A two-helix minibinder against a bacterial luciferase-like protein

The starting design is a 64-residue pair of helices lying against a bacterial luciferase-like domain-containing protein, with the second helix making most of the contact, largely to target loops. All structures and binding effects here are computed, not measured, and may be mistaken.

Target sequence: MRYGFYLPTRGQTAAPEALEALVERGEALGFHAVVIADHIVFPTTIHSKYPYTVSGEFPGQGDALEQLSLMAFIAGKTSRLRLITSVMILPHRNPLVTAKMLATIDVLSQGRVTVGVGVGWLREEFEALDAADFDRRGAVSDEYLELFKAVWTQDPVSFQGEFYQFDALRCLPHPVQKPHPPIWIGGHSRPALRRVAKHGDGWHPVGANPAVPLRPPEMQAKLDELWQLTEAAGRDPSTLTISYKAPLYDVTQSGEIDKQAGLERRPFSGTTEQIVEDMAAYEKLGVSELIFDVRSETLSESLERMEHLASDIIPLAEG

Starting binder: GRKELIAAIVANIKETDAARAAIIKAYEDSGDTSDEARFRFEIQLDDFAKLYMYNLHNILHYYI

Predicted complex (target, then binder):
């Protein structure tokens, strides 16, 4: 089992010196990867069929560092951590510019990039960015993945897609990783799993939360579907990396919040023993990388959560 | 403080659970058993989940 952590993109802990301390500590503690979220713009008003808060207003300050710029910065501050876009929204950026930026970061990190991708979910963000048609975002994303693979492996490169076409361009350097950086695909729908089976090197789901519990029985059912789709695509399912993101990790609450809400304990919440049992359960299902959110308002608290996970919990799962 | 944070998280969790149940019920009540309807429902549920995760994440960072 390998372990990763979320990097902050906003607040006190997204200052340069705080980011350096977090990734330095993550490497010293033996974390395998750091993950970075993608937010370019934040709409101030979202349609009423997407409720947000107890008050019904959009929470937060709307600030976030840009994902690929931040990844380039931490590539220069780390030597071992894998750097994962988690997830980059494929339709939000020009695909040639994006392919170039990712190849550049792969060079600057000496082959540590993993490209975690999604198709997007927020129509207002697509409209603000003048991105591709939201209703075509699945097809656009499939094409952009093919475009990335072509640009990263061919010189000169030509491409004839539905949304993007060009003849005989040079887009160098290619990534250090061959044939290209690993592509991990998010989403839990059958179309998302089909995308993993056709285009992906791994599946990058999020779980352990009220909106998406993704408990072991549901996880097994999704994996069974993914295995069937992968075999139908003529690929060996054992070549896929299965990761799992648990963005609401908090061992200190011992499942109290879920209990107060009248809900069953979510995975990776509760006592140390329960969390270690969860780690073993997902490993048995085929999960090889677990990603935990240790972010906090302060740097000292974030570092303490990282230390506790790495020193007090992970060794018990391995021992 | 911490008491208000816990109350906000609990309320958000309850709203999320109720809204998820409503989406599922609307699909079940539609009676549409086509693959197209099922895939659209799965995408809708996935998009809804991402919106709620985004919202909960902002609550945690706003109060912490």
């Amino acid at each position: 089992m390998r372990y990763g952590f979320y990097l902050p993109t906003r607040g006190q802990t997204a200052a340069p010196e705080a980011l350096e301390a977090l990734v330095e500590r993550g490497e010293a503690l033996g974390f395998h990867a750091v993950v970075i979220a993608d937010h370019i713009v934040f709409p101030t008003t979202i349609h009423s069929k997407y409720p947000y808060t107890v008050s019904g207003e959009f929470p937060g300050q709307g600030d976030a560092l840009e994902q690929l710029s931040l990844m380039a910065f931490i590539a220069g501050k780390t030597s071992r951590l894998r750097l994962i876009t988690s997830v980059m929204i494929l339709p939000h950026r020009n695909p040639l510019v994006t392919a170039k930026m990712l190849a550049t970061i792969d060079v600057l990190s000496q082959g540590r990039v993993t490209v975690g991708v999604g198709v997007g979910w927020l129509r207002e963000e697509f409209e603000a960015l003048d991105a591709a048609d939201f209703d075509r975002r699945g097809a656009v994303s499939d094409e952009y993945l093919e475009l990335f693979k072509a640009v990263w492996t061919q010189d000169p490169v030509s491409f004839q897609g539905e949304f993007y076409q060009f003849d005989a361009l040079r887009c160098l350097p290619h990534p250090v990783q061959k044939p290209h950086p690993p592509i991990w695909i998010g989403g839990h729908s059958r179309p998302a799993l089909r995308r993993v089976a056709k285009h992906g090197d791994g599946w990058h789901p999020v779980g352990a939360n009220p909106a998406v519990p993704l408990r072991p029985p549901e996880m097994q059912a999704k994996l069974d579907e993914l295995w069937q789709l992968t075999e139908a695509a003529g690929r060996d399912p054992s070549t896929l990396t299965i990761s799992y993101k648990a963005p609401l990790y908090d061992v200190t609450q011992s499942g109290e919040i879920d209990k107060q809400a009248g809900l069953e304990r979510r995975p990776f919440s509760g006592t140390t023993e329960q969390i270690v049992e969860d780690m073993a359960a997902y490993e048995k299902l085929g999960v090889s990388e677990l990603i935990f959110d240790v972010r906090s308002e302060t740097l000292s608290e974030s570092l303490e959560r990282m230390e506790h996970l790495a020193s007090d919990i992970i060794p018990l799962a391995e021992g | 403080g911490r008491k208000e944070l816990i109350a906000a998280i609990v309320a958000n969790i309850k709203e999320t659970d109720a809204a998820r149940a409503a989406i599922i019920k609307a699909y079940e009540d539609s009676g549409d058993t086509s693959d197209e309807a099922r895939f659209r429902f799965e995408i809708q549920l996935d998009d809804f989940a991402k919106l709620y995760m985004y919202n909960l994440h902002n609550i945690l960072h706003y109060y912490i």

The binder's first helix rests on target Pro210, Ala211, Ile257 and Ala261. Its second runs from target Arg190 and Arg194, past Trp121, to Arg10 and Arg295. Each variant is built on and compared with the best design so far, called the reference.

The first variant combines Asn12→Leu, Thr16→Ile and Asn55→Val. Asn12 grazes target Tyr52, Asn55 packs against it, and Thr16 lies on target Pro210 and Ala211. Predicted affinity falls. No reliable pose emerges, and the loss cannot be assigned to any one mutation.

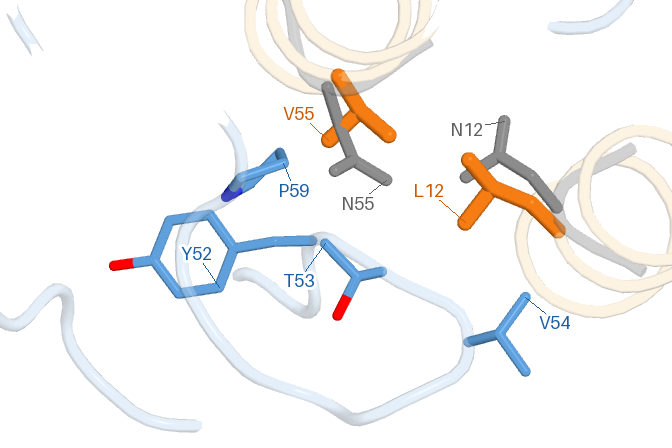
Asn55→Val and Asn12→Leu on the reference pose near target Tyr52 and Val54, with old side chains gray, new ones orange and target residues blue. In every panel, a dashed line is a polar contact in that particular model; the description keeps to bonds found in a majority of the models.

Arg20→Tyr replaces a side chain that hydrogen-bonds to the backbone of target Ala211. This lowers predicted affinity. The variant cannot be placed with confidence, but a rigid ring may be unable to reach the backbone as a flexible donor does.

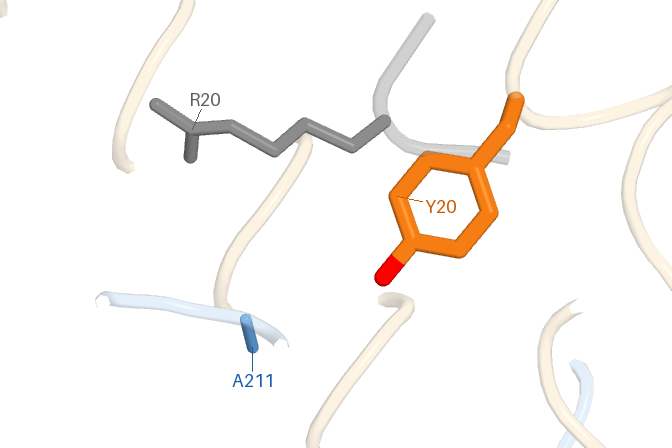
Arg20→Tyr on the reference pose, beside target Ala211.

Tyr54→Phe removes the hydroxyl from a ring nestled among target His39, Phe42, Phe58 and Trp121. Predicted affinity is essentially unchanged, and tyrosine stays. Phenylalanine keeps the same neighbours, suggesting that the ring matters more than its hydroxyl.

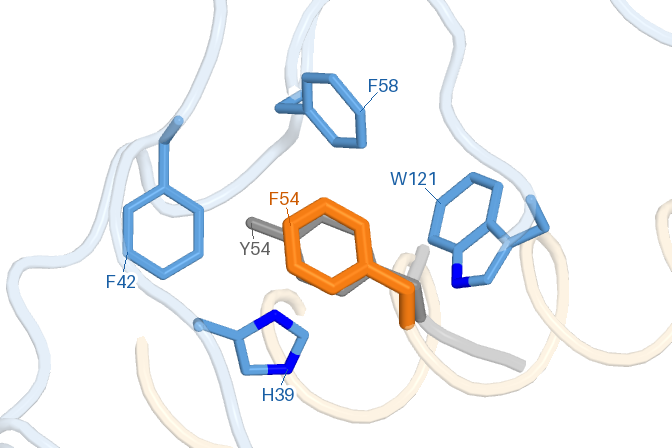
Tyr54→Phe among target His39, Phe42, Phe58 and Trp121.

Leu51→Tyr enlarges a residue lying against target Tyr50 and Trp121. Predicted affinity holds level, so leucine is retained. The new ring touches the tryptophan but leaves target Tyr50, and its extra bulk apparently buys nothing.

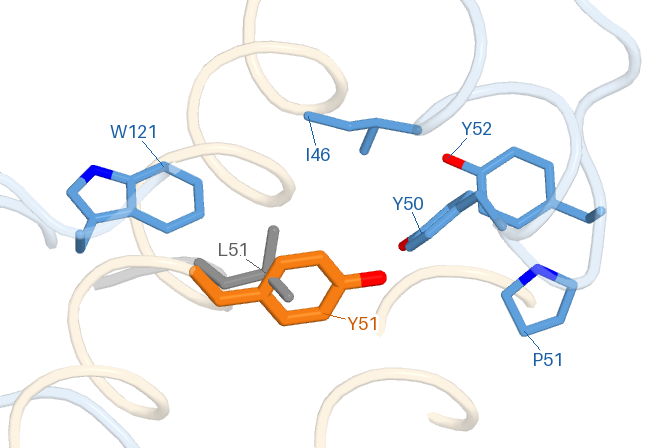
Leu51→Tyr near target Tyr50 and Trp121.

Phe39→Asp puts an acid where a ring leans on target Arg190, Pro191 and Arg194. Predicted affinity rises sharply, and this becomes the reference. Asp39 still meets the proline and forms a salt bridge with target Arg194. Nearby, binder Asp35 now pairs with target Arg190, and binder Arg38 with target Glu225. A small carboxylate probably suits this basic patch better than a nonpolar ring and lets the neighbouring charges find partners.

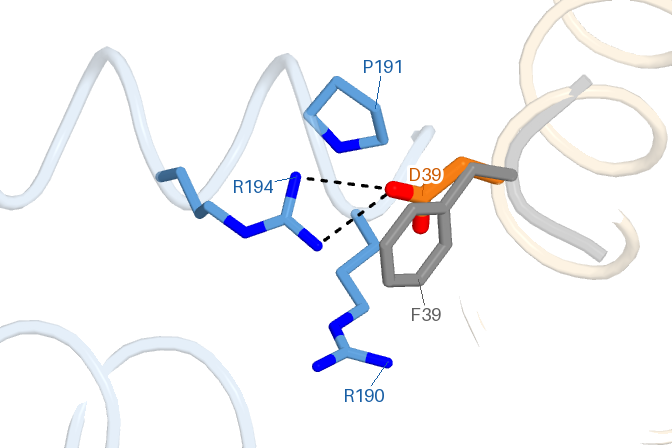
Phe39→Asp beside target Arg190, Pro191 and Arg194.

Next come Ile13→Leu, Lys14→Met and His57→Met together. Ile13 sits against target Pro210, Ala261 and Leu263, while Lys14 only brushes target Gln260 and Ala261, and His57 skims target Pro247, Asp293 and Arg295. The result is a fall in predicted affinity. The methionines settle on target Ala261 and Pro247, but Leu13 loses target Leu263, and binder Asn58 loses its hydrogen bond to target Arg10. Either loss could contribute.

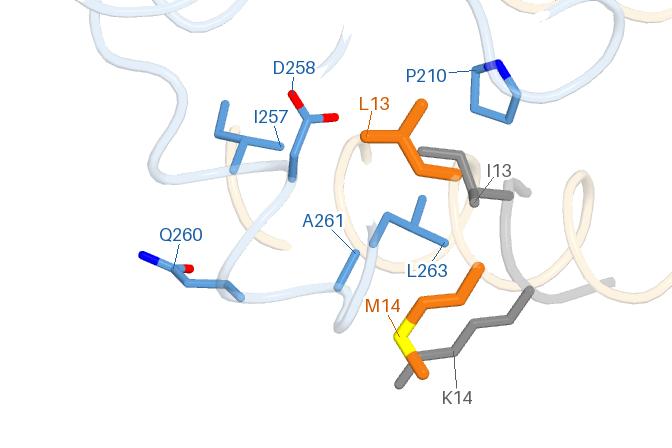
Ile13→Leu and Lys14→Met near target Pro210, Ala261 and Leu263.

Asp17→Leu changes an acid that hardly reaches target Pro210 and Leu263. Predicted affinity rises, and Leu17 joins Asp39 in the reference. The leucine packs against target Leu263, plausibly extending the first helix's hydrophobic contact where a charge had little to offer.

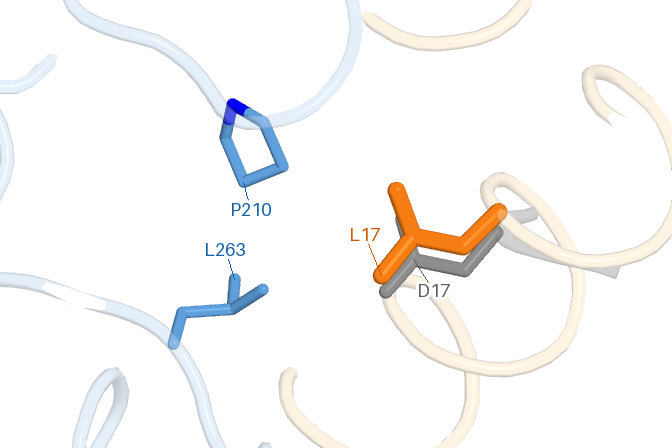
Asp17→Leu beside target Pro210 and Leu263.

Ile64→Tyr alters the binder's terminal residue, in glancing contact with target Arg295 and Glu297. There is little movement in predicted affinity, and the reference stands. The tyrosine does lie against target Val251 and Glu297, but the added contact brings no evident benefit.

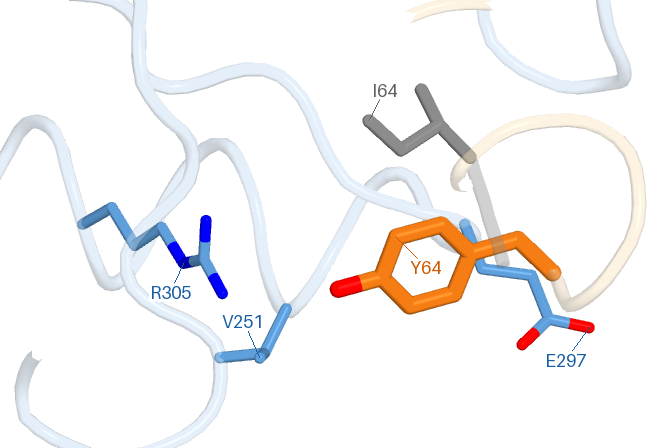
Ile64→Tyr, with the old binder overlaid on the new pose, near target Val251, Glu297 and Arg305.

Another variant carries Ile6→Met, Ile13→Gln and Tyr54→Lys. In the reference, Ile6 touches target Ile257, Ile13 touches target Pro210 and Ala261, and Tyr54 sits among target Phe42, Ile46, Phe58 and Trp121. Predicted affinity falls steeply, with no dependable pose. Putting an amide and a charge into nonpolar surroundings is a likely cause, though the mutations' effects cannot be separated.

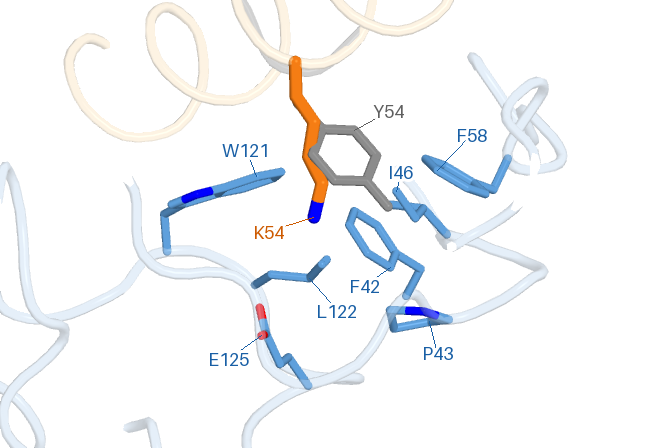
Tyr54→Lys on the reference pose, among target Phe42, Ile46, Phe58 and Trp121.

Asp47→Lys reverses the charge of a residue that rests on target Trp121 and forms a salt bridge with target Arg137. A large fall in predicted affinity follows. The lysine merely grazes target Trp121 and Phe134, and the bridge is gone, presumably replaced by repulsion from the arginine.

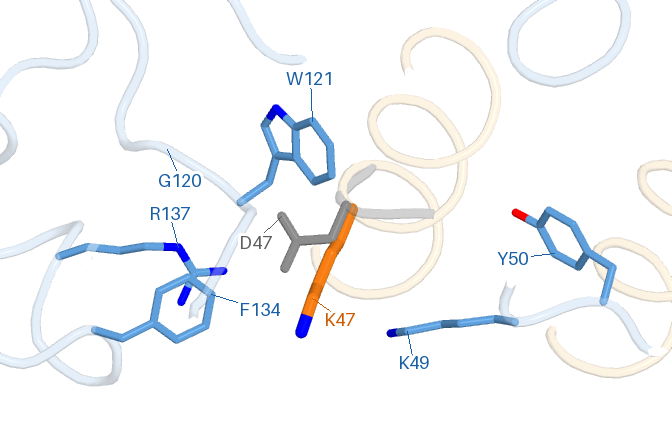
Asp47→Lys near target Trp121, Phe134 and Arg137.

Glu42→Leu, Ala49→Arg and Asn58→His are tested as a set. Glu42 contacts target Ser189 and hydrogen-bonds to the backbone of target Arg190. Ala49 lightly touches target Ala211 and Val212, and Asn58 hydrogen-bonds to target Arg10 while resting on target Pro59. Predicted affinity falls a long way, and the pose is uncertain. Lost hydrogen bonds or crowding by the new arginine could each be responsible.

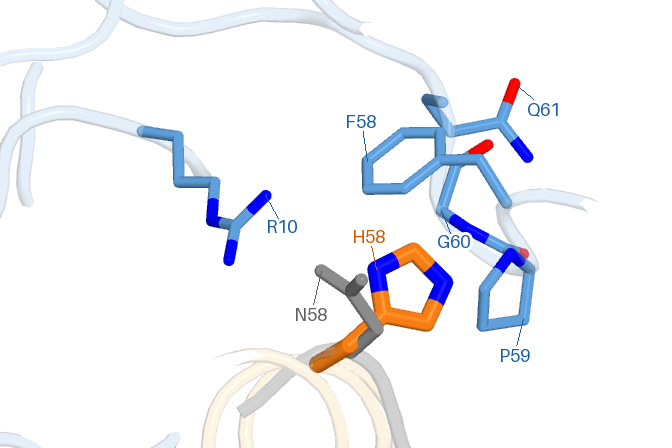
Asn58→His on the reference pose, near target Arg10 and Pro59.

The next combination is Arg20→Lys, Tyr54→Phe and His61→Asp. Arg20 bonds to the backbone of target Ala211, Tyr54 occupies its aromatic pocket, and His61 has no consistent partner. Predicted affinity stays about where it was, and none is kept. Lys20 preserves the backbone bond, Phe54 keeps the aromatic neighbours, and Asp61 gains a salt bridge with target Arg10. The conservative swaps seem to do the old jobs, while the new bridge yields no net gain.

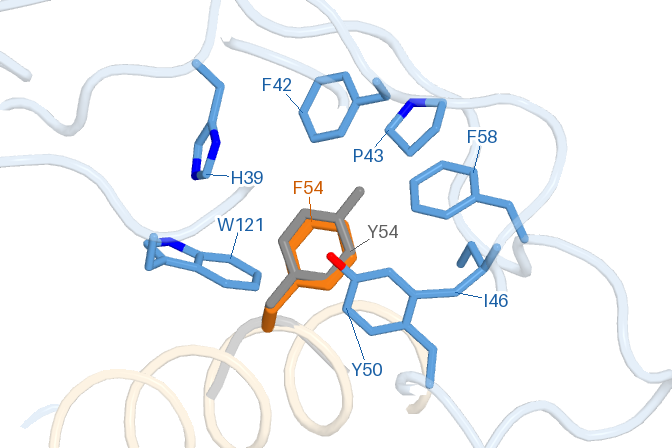
Tyr54→Phe among target Phe42, Ile46, Phe58 and Trp121.

Asp47→Leu exchanges the acid at target Trp121 and Arg137 for a neutral side chain of similar shape. Predicted affinity falls heavily. Leucine packs against target Tyr50, Trp121 and Arg137 but cannot form the salt bridge. Taken with the lysine result, this suggests that losing the ion pair is costly even without repulsion.

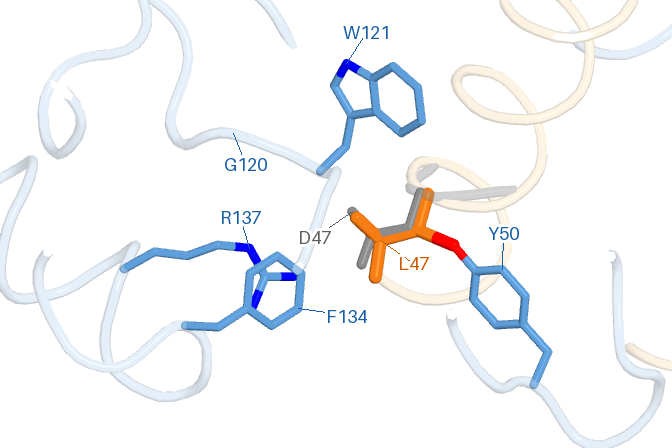
Asp47→Leu near target Tyr50, Trp121 and Arg137.

Glu42→Asn shortens and neutralizes the residue that meets target Ser189 and the backbone of target Arg190. The fall in predicted affinity is large, and no trustworthy pose remains. Glutamate's reach, its charge or both are probably needed to engage that backbone at the start of a target helix.

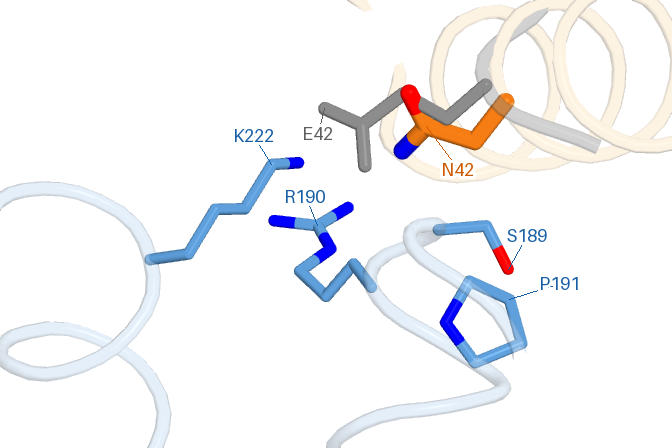
Glu42→Asn on the reference pose, near target Ser189, Arg190 and Lys222.

Phe48→Leu, Lys50→Ser and Ile64→Tyr are made together. Phe48 lies on target Tyr50 and Lys50 on target Trp121, while Ile64 brushes target Arg295 and Glu297. Predicted affinity rises, and all three enter the reference. Leu48 now meets target Tyr52 and Ala211, Ser50 stays on the tryptophan, and Tyr64 rests on target Ser296 and Glu297. The binder's first helix also gains contacts with target Val54, Phe58 and Leu263, although the second gives up some elsewhere. Smaller side chains may let the helices seat more closely. Since Tyr64 alone made little difference, the other mutations are likelier contributors, but neither is isolated.

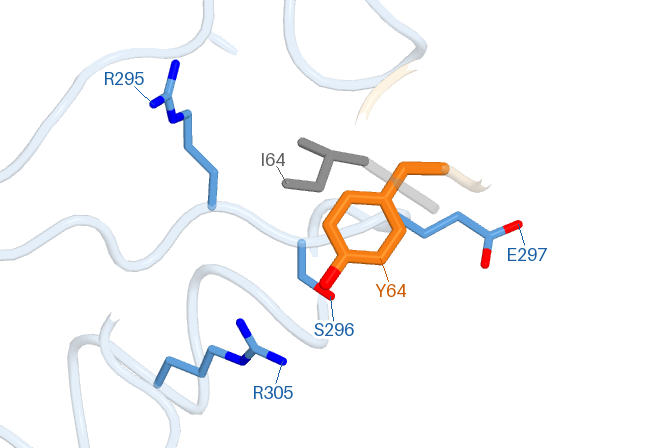
Ile64→Tyr near target Arg295, Ser296 and Glu297.

His61→Asp is then made alone. In this reference the histidine touches target Arg10 and hydrogen-bonds to target Gln61 and Asp63. Predicted affinity is much the same, so histidine remains. Aspartate contacts target Arg10 and bonds to the backbone of target Gln61, apparently trading one polar arrangement for a comparable one.

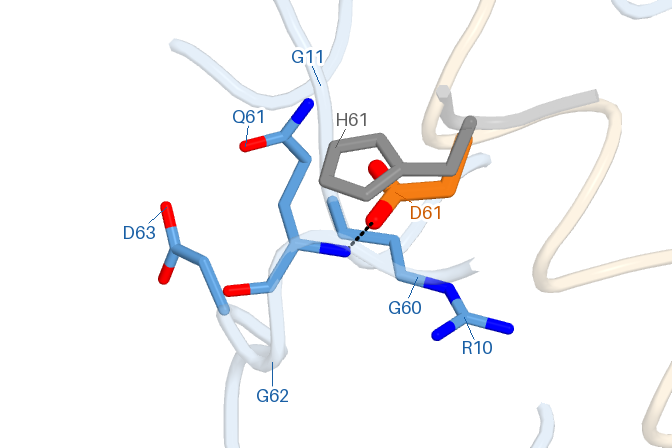
His61→Asp near target Arg10, Gln61 and Asp63.

The best design overall carries Asp17→Leu, Phe39→Asp, Phe48→Leu, Lys50→Ser and Ile64→Tyr. Its predicted affinity is far above that of the start, and its interface is modelled with confidence.

Final binder: GRKELIAAIVANIKETLAARAAIIKAYEDSGDTSDEARDRFEIQLDDLASLYMYNLHNILHYYY

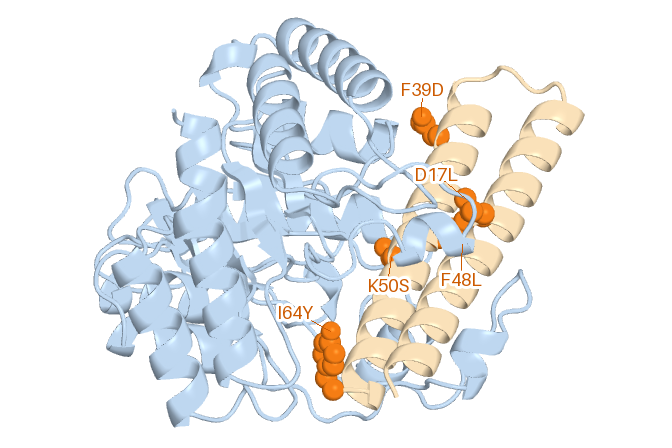
The final complex, with the target pale blue, the binder pale orange and side chains that differ from the start as orange spheres.

For this target, the predictions favor a run of acids along the binder's second helix: Asp39 facing target Arg194, Glu42 reaching the backbone of target Arg190, and Asp47 paired with target Arg137. Binder Asp46 hydrogen-bonds to target His188 in the same stretch, though it is never varied. They also favor leucine at binder position 17, beside Ile13 on target Pro210 and Leu263, and appear to prefer an aromatic ring at 54 and a long, flexible hydrogen-bond donor at 20. The smaller Leu48 and Ser50 are favored as a set with Tyr64, while positions 51, 61 and 64 tolerate the alternatives tried.

The predictions argue against neutralizing or reversing the charge at binder position 47, putting a short amide at 42, or presenting a nonpolar ring to the target's arginines at 39. Less certainly, because those mutations come in groups, they disfavor glutamine or lysine in the nonpolar sites at 13 and 54, and making 12, 16 and 55 hydrophobic together.